# A nanobody against a bdelloid phosphatase

The target is phosphatidylglycerophosphatase and protein-tyrosine phosphatase 1 from Bdelloidea: MPLIGPYLARLFFLPSYGYTHLLSYLGIRKSYDRIDETVYIGILPTIALQKYLIEHEKVNAVISMNEDYELTYVSDPNLWTKHEIQHLRLPTVDFSNPQVENLFHGIEFLRTVRQENKRAYIHCKAGRQRSANLVACYLIDTYGMTPEEAARHVRSIRPSTIFGTREMRRLHDFVEHLREEYYKKHQEQNEKIKSST

The starting binder is a 123-residue nanobody: QVQLQESGGGLVQAGGSLRLSCAASGQTFRPSAMGWFRQAPGKEREFVALIRKLFGETYYADSVQGRFTISRDNAETTVYLQMNSLKPEDTAVYYCAALTRFDLDNLDKPAYWGQGTQVTVSS

Predicted structure:
């Protein structure tokens, strides 16, 4: 039973978030970084950061990797809705890795954002693990990077991100999920060819 | 700075075959997809075929499905378009193209283009 893990994460949320803000204030870590023309990665935004992302970075889509209880501590989720910003929630327990199905769901959302020439802000608490995993998956899907290339690329932009053994295994699981998607599309294409003869 | 060099165009009778090649050269960044577009006189450039870096996924325009085959070499620096059962309607300048970011719904926005090679199909 993982009861103690989620319980401890809730208990220490504000101290750990405060530490993240302190490091940002001291210039040791950035609050957010731009990955490419579509994707940003960063911390759980304060209301001030929400407004800045909307007004100056022109963010119009958001993916939150936090559990629901985290989203109201320092942010106003209604601020996204008021500005007609699409908000996808992919809740993941702090200090754990996102499920492959949620990574795939996030990637489907980002494909739409990219198609519409929109900008997405992807975040968790500190912008280091949960969101970094999804951003690496985005790079694999969009640019055809290997997991190792994607992780290196994210680290080069946001050095505080974490890609250890567990994170890398999840990226490889995601690649296998993409391979399965390819097989489904190939099968559908073959069925179209047969039906048109 | 990807440079694309096409070859293999020419004149062929209807029902014949041609194989186009496109060699990619240049620095550092590898395209997420490479493919072929064509432009007939008086018409807009149109998508023909694409091969994605990831898993070698292939995509075809409806007008060429089943007749054309896109492929790549093992080094992934050259792509080929095998064109079979050619029709006079296939007459066009064929352009190699490379995409920096793969987006199935925006295939008309490649980042790099070749110079083009003429394909003429006579009846």
């Amino acid at each position: 039973m993982p009861l103690i893990g989620p319980y401890l994460a809730r208990l220490f949320f504000l101290p750990s978030y405060g530490y993240t803000h302190l490091l940002s204030y001291l210039g040791i870590r950035k609050s957010y970084d731009r990955i490419d023309e579509t994707v940003y990665i960063g911390i759980l935004p304060t209301i001030a950061l929400q407004k800045y992302l909307i007004e100056h970075e022109k963010v119009n889509a958001v993916i939150s990797m936090n559990e629901d209880y985290e989203l109201t501590y320092v942010s106003d989720p209604n601020l996204w809705t008021k500005h007609e910003i699409q908000h996808l929630r992919l809740p993941t327990v702090d200090f754990s890795n996102p499920q492959v199905e949620n990574l795939f769901h996030g990637i489907e959302f980002l494909r739409t954002v990219r198609q519409e020439n929109k900008r997405a802000y992807i975040h968790c608490k500190a912008g280091r693990q949960r969101s970094a995993n999804l951003v690496a998956c985005y790079l694999i899907d969009t640019y055809g990077m290997t997991p190792e290339e994607a992780a290196r690329h994210v680290r080069s932009i946001r050095p505080s991100t974490i890609f250890g053994t567990r994170e890398m295994r999840r990226l490889h699981d995601f690649v296998e999920h993409l391979r399965e998607e390819y097989y489904k599309k190939h099968q559908e294409q073959n069925e179209k060819i047969k039906s048109s003869t | 700075q990807v440079q694309l060099q096409e070859s293999g165009g020419g004149l062929v009778q209807a029902g014949g075959s041609l194989r186009l090649s496109c060699a990619a050269s240049g620095q550092t960044f590898r395209p997420s997809a490479m493919g072929w577009f064509r432009q007939a006189p008086g018409k807009e450039r149109e998508f023909v075929a694409l091969i994605r870096k990831l898993f070698g996924e292939t995509y075809y325009a409806d007008s060429v499905q089943g007749r054309f085959t896109i492929s790549r070499d093992n080094a992934e620096t050259t792509v080929y378009l095998q064109m079979n059962s050619l029709k006079p309607e296939d007459t066009a300048v064929y352009y190699c193209a490379a995409l920096t970011r793969f987006d199935l719904d925006n295939l008309d926005k490649p980042a790099y283009w070749g110079q083009g090679t003429q394909v003429t199909v006579s009846s």

The site centres on the target's Asp141 to Gly144, where a helix runs into a loop. The binder's Arg52, in CDR2, pairs with target Asp141, and its Arg101, in CDR3, with target Glu37. Its Phe55 lies against the target helix carrying Val175, Leu178, Arg179 and Tyr182.

All structures and outcomes here are computed predictions, not measurements. Numbering is sequential along each chain and follows no antibody scheme. Replacements are always in the binder, each variant starting from the running best.

## The CDR loops around the central site

Does Lys53→Arg/Asp103→Thr qualify as an improvement? It does: predicted binding goes up, and both replacements are kept. Lys53 only rests against target Gly144, whereas arginine, in a shifted pose, also hydrogen-bonds to that backbone and forms a salt bridge with target Glu149. Position 103 stays peripheral. Arginine's longer reach plausibly helps, though neither replacement is tested alone.

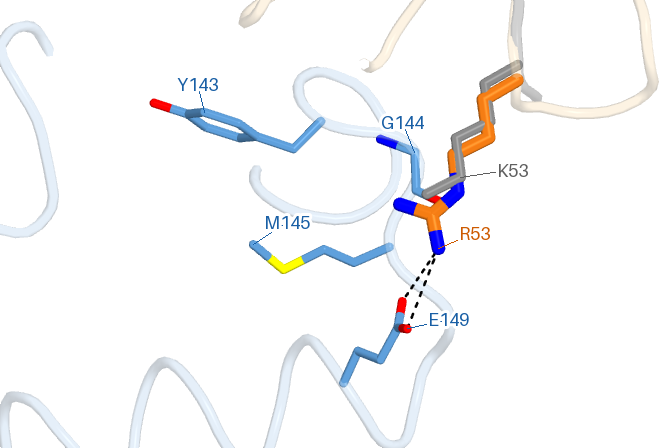
Lys53→Arg beside Gly144 and Glu149, with the old side chain gray, the new one orange and these target residues blue. The close-ups each come from a single predicted structure, whose polar contacts are dashed; the text counts only contacts that most of the models share.

Where does Asn106→Asp/Asp108→Gly land relative to the running best? Above it in predicted binding, so both carry forward. The binder gives up a glancing contact with target Gln115 and Asp108's salt bridge with target Arg114. Neither new residue holds a steady contact, which leaves the gain unexplained.

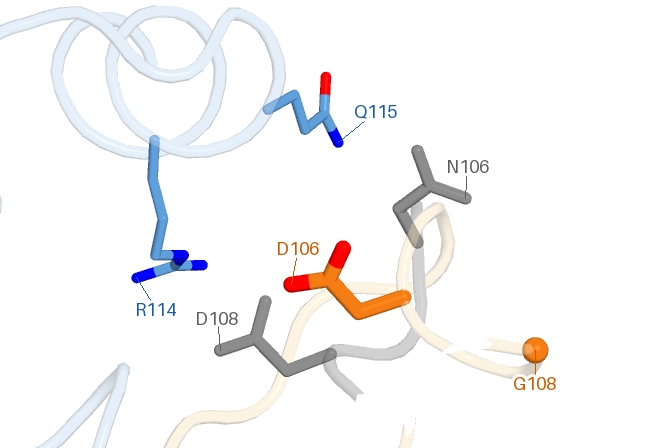
Asn106→Asp/Asp108→Gly with target Arg114 and Gln115.

Does Leu107→Pro make a better binder? No, the prediction is a worse one. Neither residue steadily touches the target, but the pose moves: binder Arg52 loses its salt bridge to target Asp141, and binder Arg101 its hydrogen bonds to target Thr38 and Tyr138. Proline's constrained backbone may reshape CDR3.

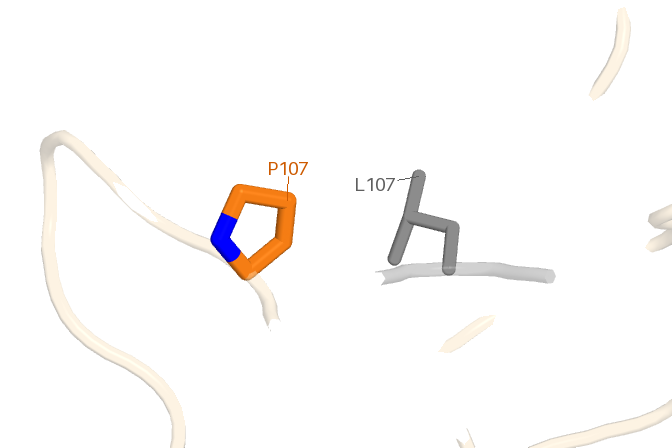
Leu107→Pro, with the old binder laid onto the new pose and no target residue close enough to draw.

What does Arg30→Gly/Ser32→Thr/Arg53→Lys do to affinity? It sharply lowers predicted affinity, and the binder cannot be placed reliably. Both original arginines pair with target Glu149, while Ser32 sits against target Tyr143. Disturbing that charge pairing is a plausible cause, but the three effects cannot be separated.

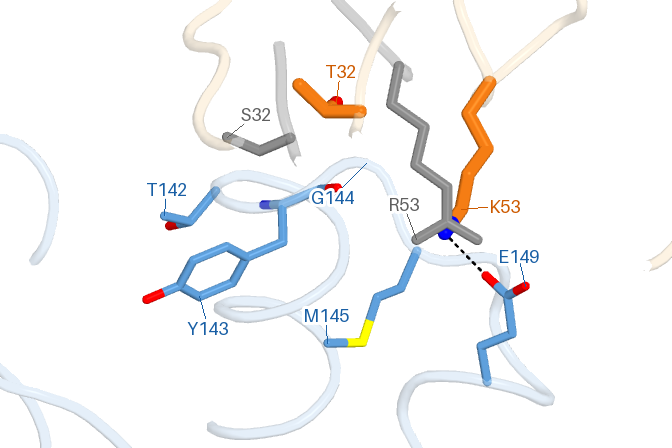
Arg53→Lys and Ser32→Thr with target Tyr143, Gly144 and Glu149.

If only gains count, does Ser32→Ala/Arg101→Lys/Leu107→Pro qualify? It doesn't; predicted binding is flat. Alanine still meets target Tyr143. Lysine keeps the salt bridge with target Glu37 but lacks arginine's links to Asp36, Thr38 and Tyr138. The pose shifts, bringing proline against target Lys192 and Ile193, so gains and losses may cancel.

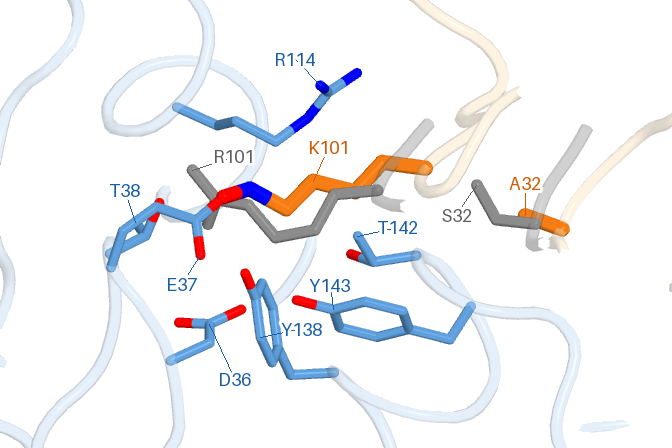
Arg101→Lys and Ser32→Ala with target Asp36, Glu37, Arg114 and Tyr143.

Where does Tyr59→His stand against the running best? On par in the prediction, and tyrosine stays. It only grazes target Lys185, and histidine finds no lasting partner, so little seems to depend on this position in the present pose.

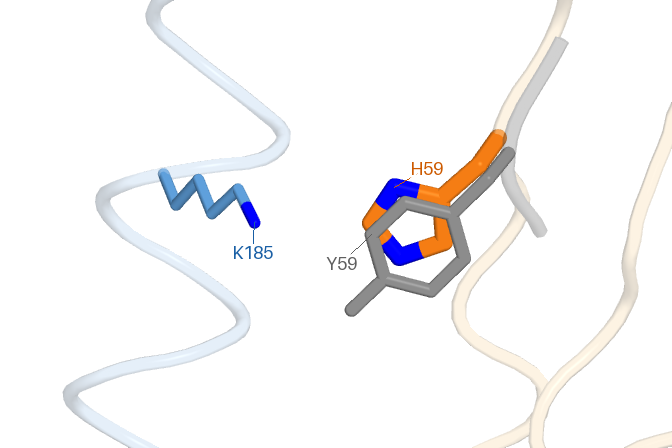
Tyr59→His with target Lys185.

Is the binder better with Gly56→Arg/Asp105→Leu? No, it is predicted to be worse. Position 56 still just brushes target Tyr182, and position 105 still leans on target Gln115. The binder becomes more positive without gaining a salt bridge, but the contacts offer no clear cause.

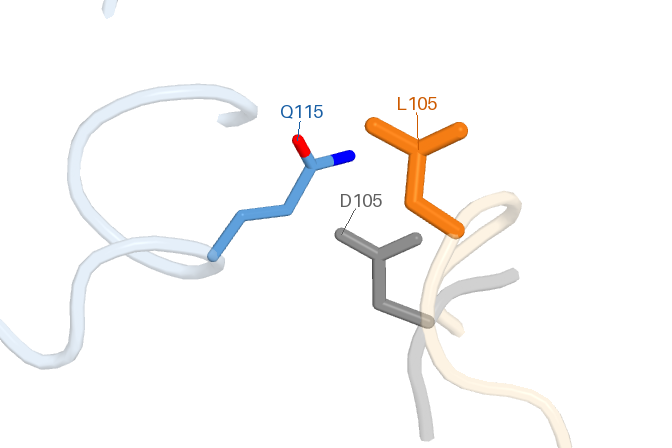
Asp105→Leu with target Gln115.

How does Arg52→Gln affect affinity? Predicted affinity falls steeply, and no dependable pose emerges. Arginine holds target Asp141 through both a salt bridge and a hydrogen bond to its backbone. Neutral glutamine cannot supply the charge, on which this pose appears to rely.

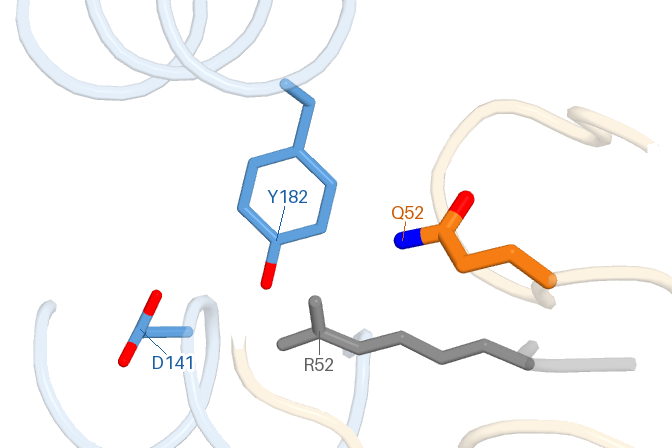
Arg52→Gln with target Asp141 and Tyr182.

## The central site and the target's C-terminal helix

Does Ser32→Ala/Glu57→Val/Leu107→Pro count as an improvement? It does; predicted binding rises, and all three join the running best. Alanine stays against target Tyr143. Valine gives up glutamate's salt bridge with target Lys185 and only skims Tyr182 and His186. In the shifted pose, proline meets target Lys192 and Ile193, and the binder's framework Phe47 meets Ile193 and Lys194. Binder Arg52 trades its salt bridge for a hydrogen bond to target Tyr182. The added nonpolar contact may explain the gain, although proline alone was unfavorable earlier.

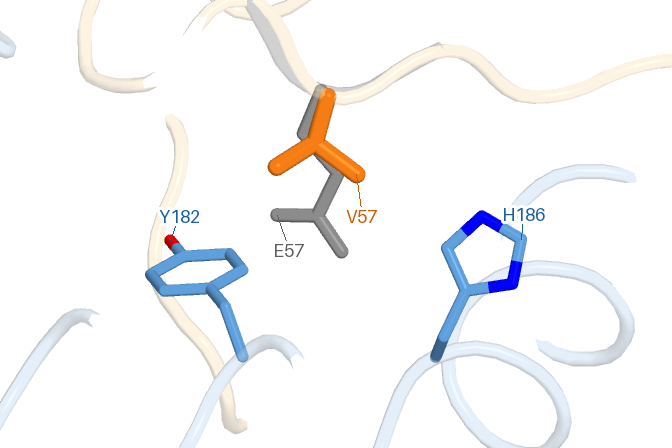
Glu57→Val with target Tyr182 and His186, the old binder laid onto the new pose.

Where does Arg52→Tyr/Asp105→Tyr land? Far below the running best in predicted binding. Tyr52 still touches target Tyr182 but lacks arginine's hydrogen bonds to it and to Asp141. Tyr105 gains a hydrogen bond to target Glu181 while losing aspartate's salt bridge with target Arg111. Aromatic bulk seems a poor substitute for these polar links.

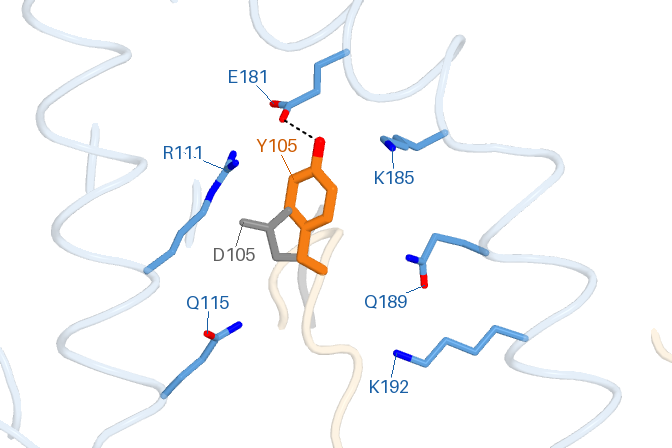
Asp105→Tyr with target Arg111, Glu181 and Lys185.

Does Arg101→Lys make a better binder? No, it is predicted to be no different, and arginine stays. Lysine reproduces the salt bridge with target Glu37 and the packing against Arg114, Thr142 and Tyr143, suggesting that either long, positive side chain serves.

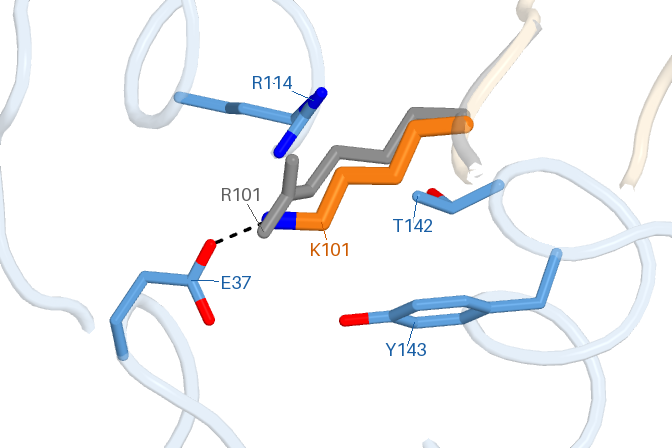
Arg101→Lys with target Glu37, Arg114, Thr142 and Tyr143.

What does Arg53→Lys/Arg101→Pro do to affinity? It greatly lowers the computed affinity. Lys53 still pairs with target Glu149 but drops the hydrogen bond to Gly144's backbone. Pro101 keeps the packing yet cannot pair with target Glu37, and binder Phe47 leaves the C-terminal helix. Lost charge and a constrained loop may both contribute.

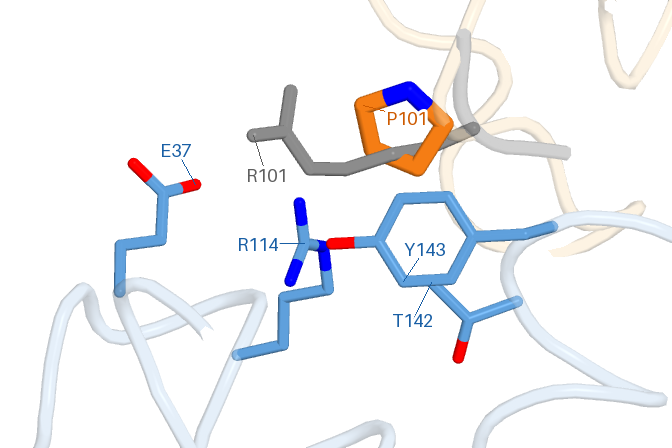
Arg101→Pro with target Glu37, Arg114, Thr142 and Tyr143.

Does Leu50→Asp/Asp106→Phe qualify as a gain? It doesn't; predicted binding drops sharply, leaving the pose uncertain. In the running best, Leu50 lies against target Ile193 and Asp106 against target Gln115. A carboxylate facing nonpolar isoleucine is probably costly, though phenylalanine may share the blame.

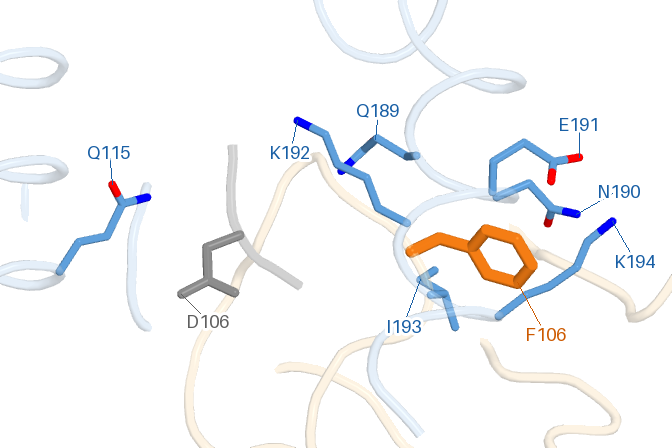
Asp106→Phe with target Gln115 and Gln189 to Lys194, the variant laid onto the earlier design's pose.

Where does Arg52→Ile/Thr103→Tyr sit relative to the running best? Below it, as modelled. Isoleucine loses arginine's hydrogen bonds and hardly reaches target Tyr182. Tyr103 adds a hydrogen bond to target Thr142 but loses the backbone bond to Gln189. Binder Tyr59 and Tyr60 also lose hydrogen bonds to target Gln189 and Asn190, suggesting a poorer fit along that helix.

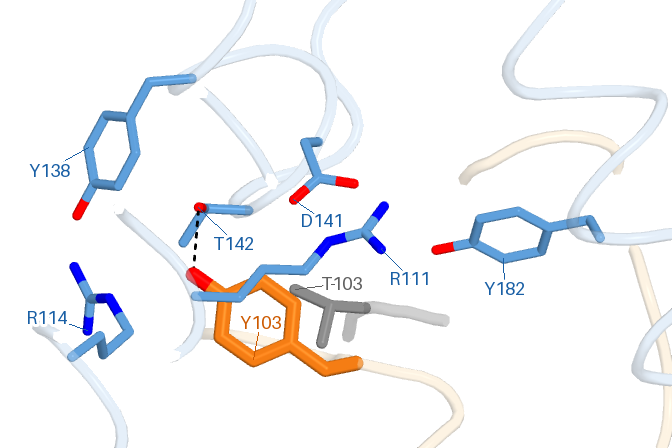
Thr103→Tyr with target Arg111, Arg114, Asp141 and Thr142.

What does Arg52→Gln do to affinity in the current pose? It raises predicted affinity and is kept. Glutamine rests on target Tyr182 without arginine's hydrogen bonds, and binder Val57 gains contact with target Tyr183. The same replacement was very damaging when Arg52 formed a salt bridge with target Asp141. That bridge is already gone here, which may explain why arginine is dispensable, though the gain itself is less clear.

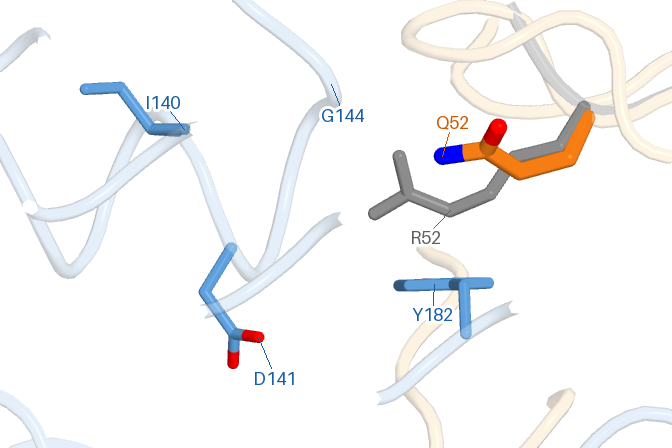
Arg52→Gln with target Ile140, Asp141, Gly144 and Tyr182.

Does Thr103→Ala/Pro107→Gln earn a place? It doesn't; predicted binding goes down. Threonine touches target Arg111, Asp141, Thr142 and Gln189, while the smaller alanine retains only Asp141. Glutamine loses proline's contact with target Lys192 and Ile193. Either loss of packing could account for the decline.

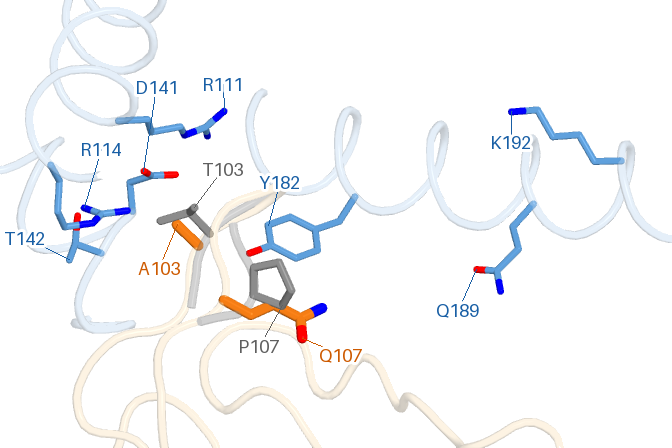
Thr103→Ala/Pro107→Gln with target Arg111, Asp141, Thr142, Gln189 and Lys192.

Where does Thr58→Tyr/Tyr59→Asn/Asp105→Tyr land? Far below the running best in the prediction. Tyr59 now spans target His186, Gln189, Asn190 and Ile193, whereas asparagine scarcely reaches Gln189. Tyr105 forfeits the salt bridge with target Arg111, and position 58's backbone bond moves from target His186 to Tyr182. As the pose shifts, binder Phe37 and Phe47 lose the helix's far end, which the new contacts apparently cannot offset.

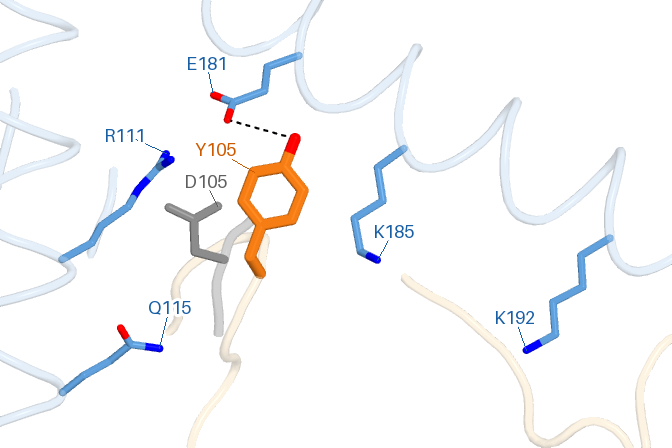
Asp105→Tyr with target Arg111, Glu181 and Lys185.

Does Tyr59→Lys/Asp105→Met make a better binder? No, it is predicted to be much worse. Lysine merely brushes target Gln189 in place of the ring's broad contact, and methionine touches target Arg111 without pairing with its charge. Binder Phe37 and Phe47 again disengage, so one or both original residues may help seat the framework.

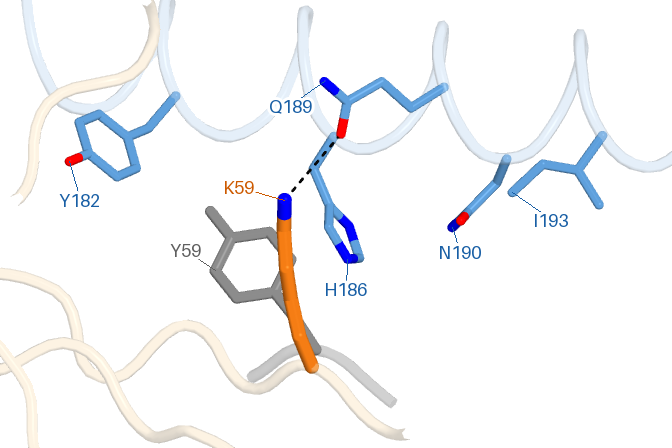
Tyr59→Lys with target His186, Gln189, Asn190 and Ile193.

## The whole interface

The best design overall, predicted to bind far better than the start, carries Ser32→Ala/Arg52→Gln/Lys53→Arg/Glu57→Val/Asp103→Thr/Asn106→Asp/Leu107→Pro/Asp108→Gly.

Its sequence is: QVQLQESGGGLVQAGGSLRLSCAASGQTFRPAAMGWFRQAPGKEREFVALIQRLFGVTYYADSVQGRFTISRDNAETTVYLQMNSLKPEDTAVYYCAALTRFTLDDPGKPAYWGQGTQVTVSS

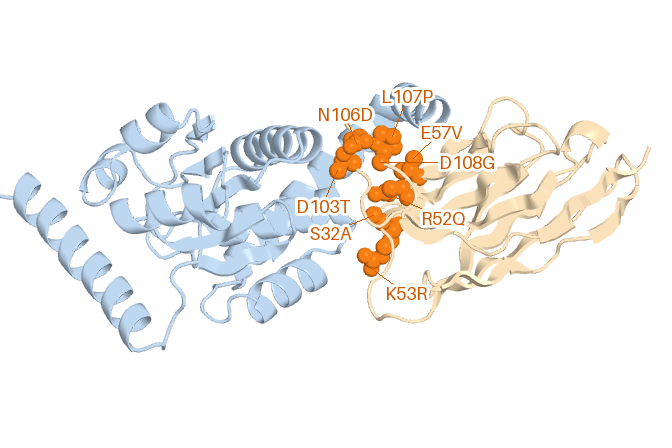
The final complex, with the target pale blue, the binder pale orange and side chains that differ from the start as orange spheres.

What does this target want from a binder? Around the central site, the predictions favor complementary charges: binder arginines at 30 and 53 for target Glu149, arginine or lysine at 101 for target Glu37, and aspartate at 105 for target Arg111. Threonine suits binder position 103, beside target Asp141 and Thr142.

Along the C-terminal helix, they favor aromatic and nonpolar packing. Binder Phe55, never varied, covers target Val175 to Tyr182, while binder Phe47, Leu50, Tyr59 and Pro107 gather around target Ile193. Binder position 52 depends on the pose: arginine is favored while it forms a salt bridge with target Asp141, and glutamine once the framework engages the helix.

The predictions disfavor an acid at 50, tyrosine or isoleucine at 52, asparagine or lysine at 59, proline at 101 and bulky, uncharged residues at 105. Each of these appears only alongside other replacements, so the safest guidance is to preserve the charge pairs and the helix packing together.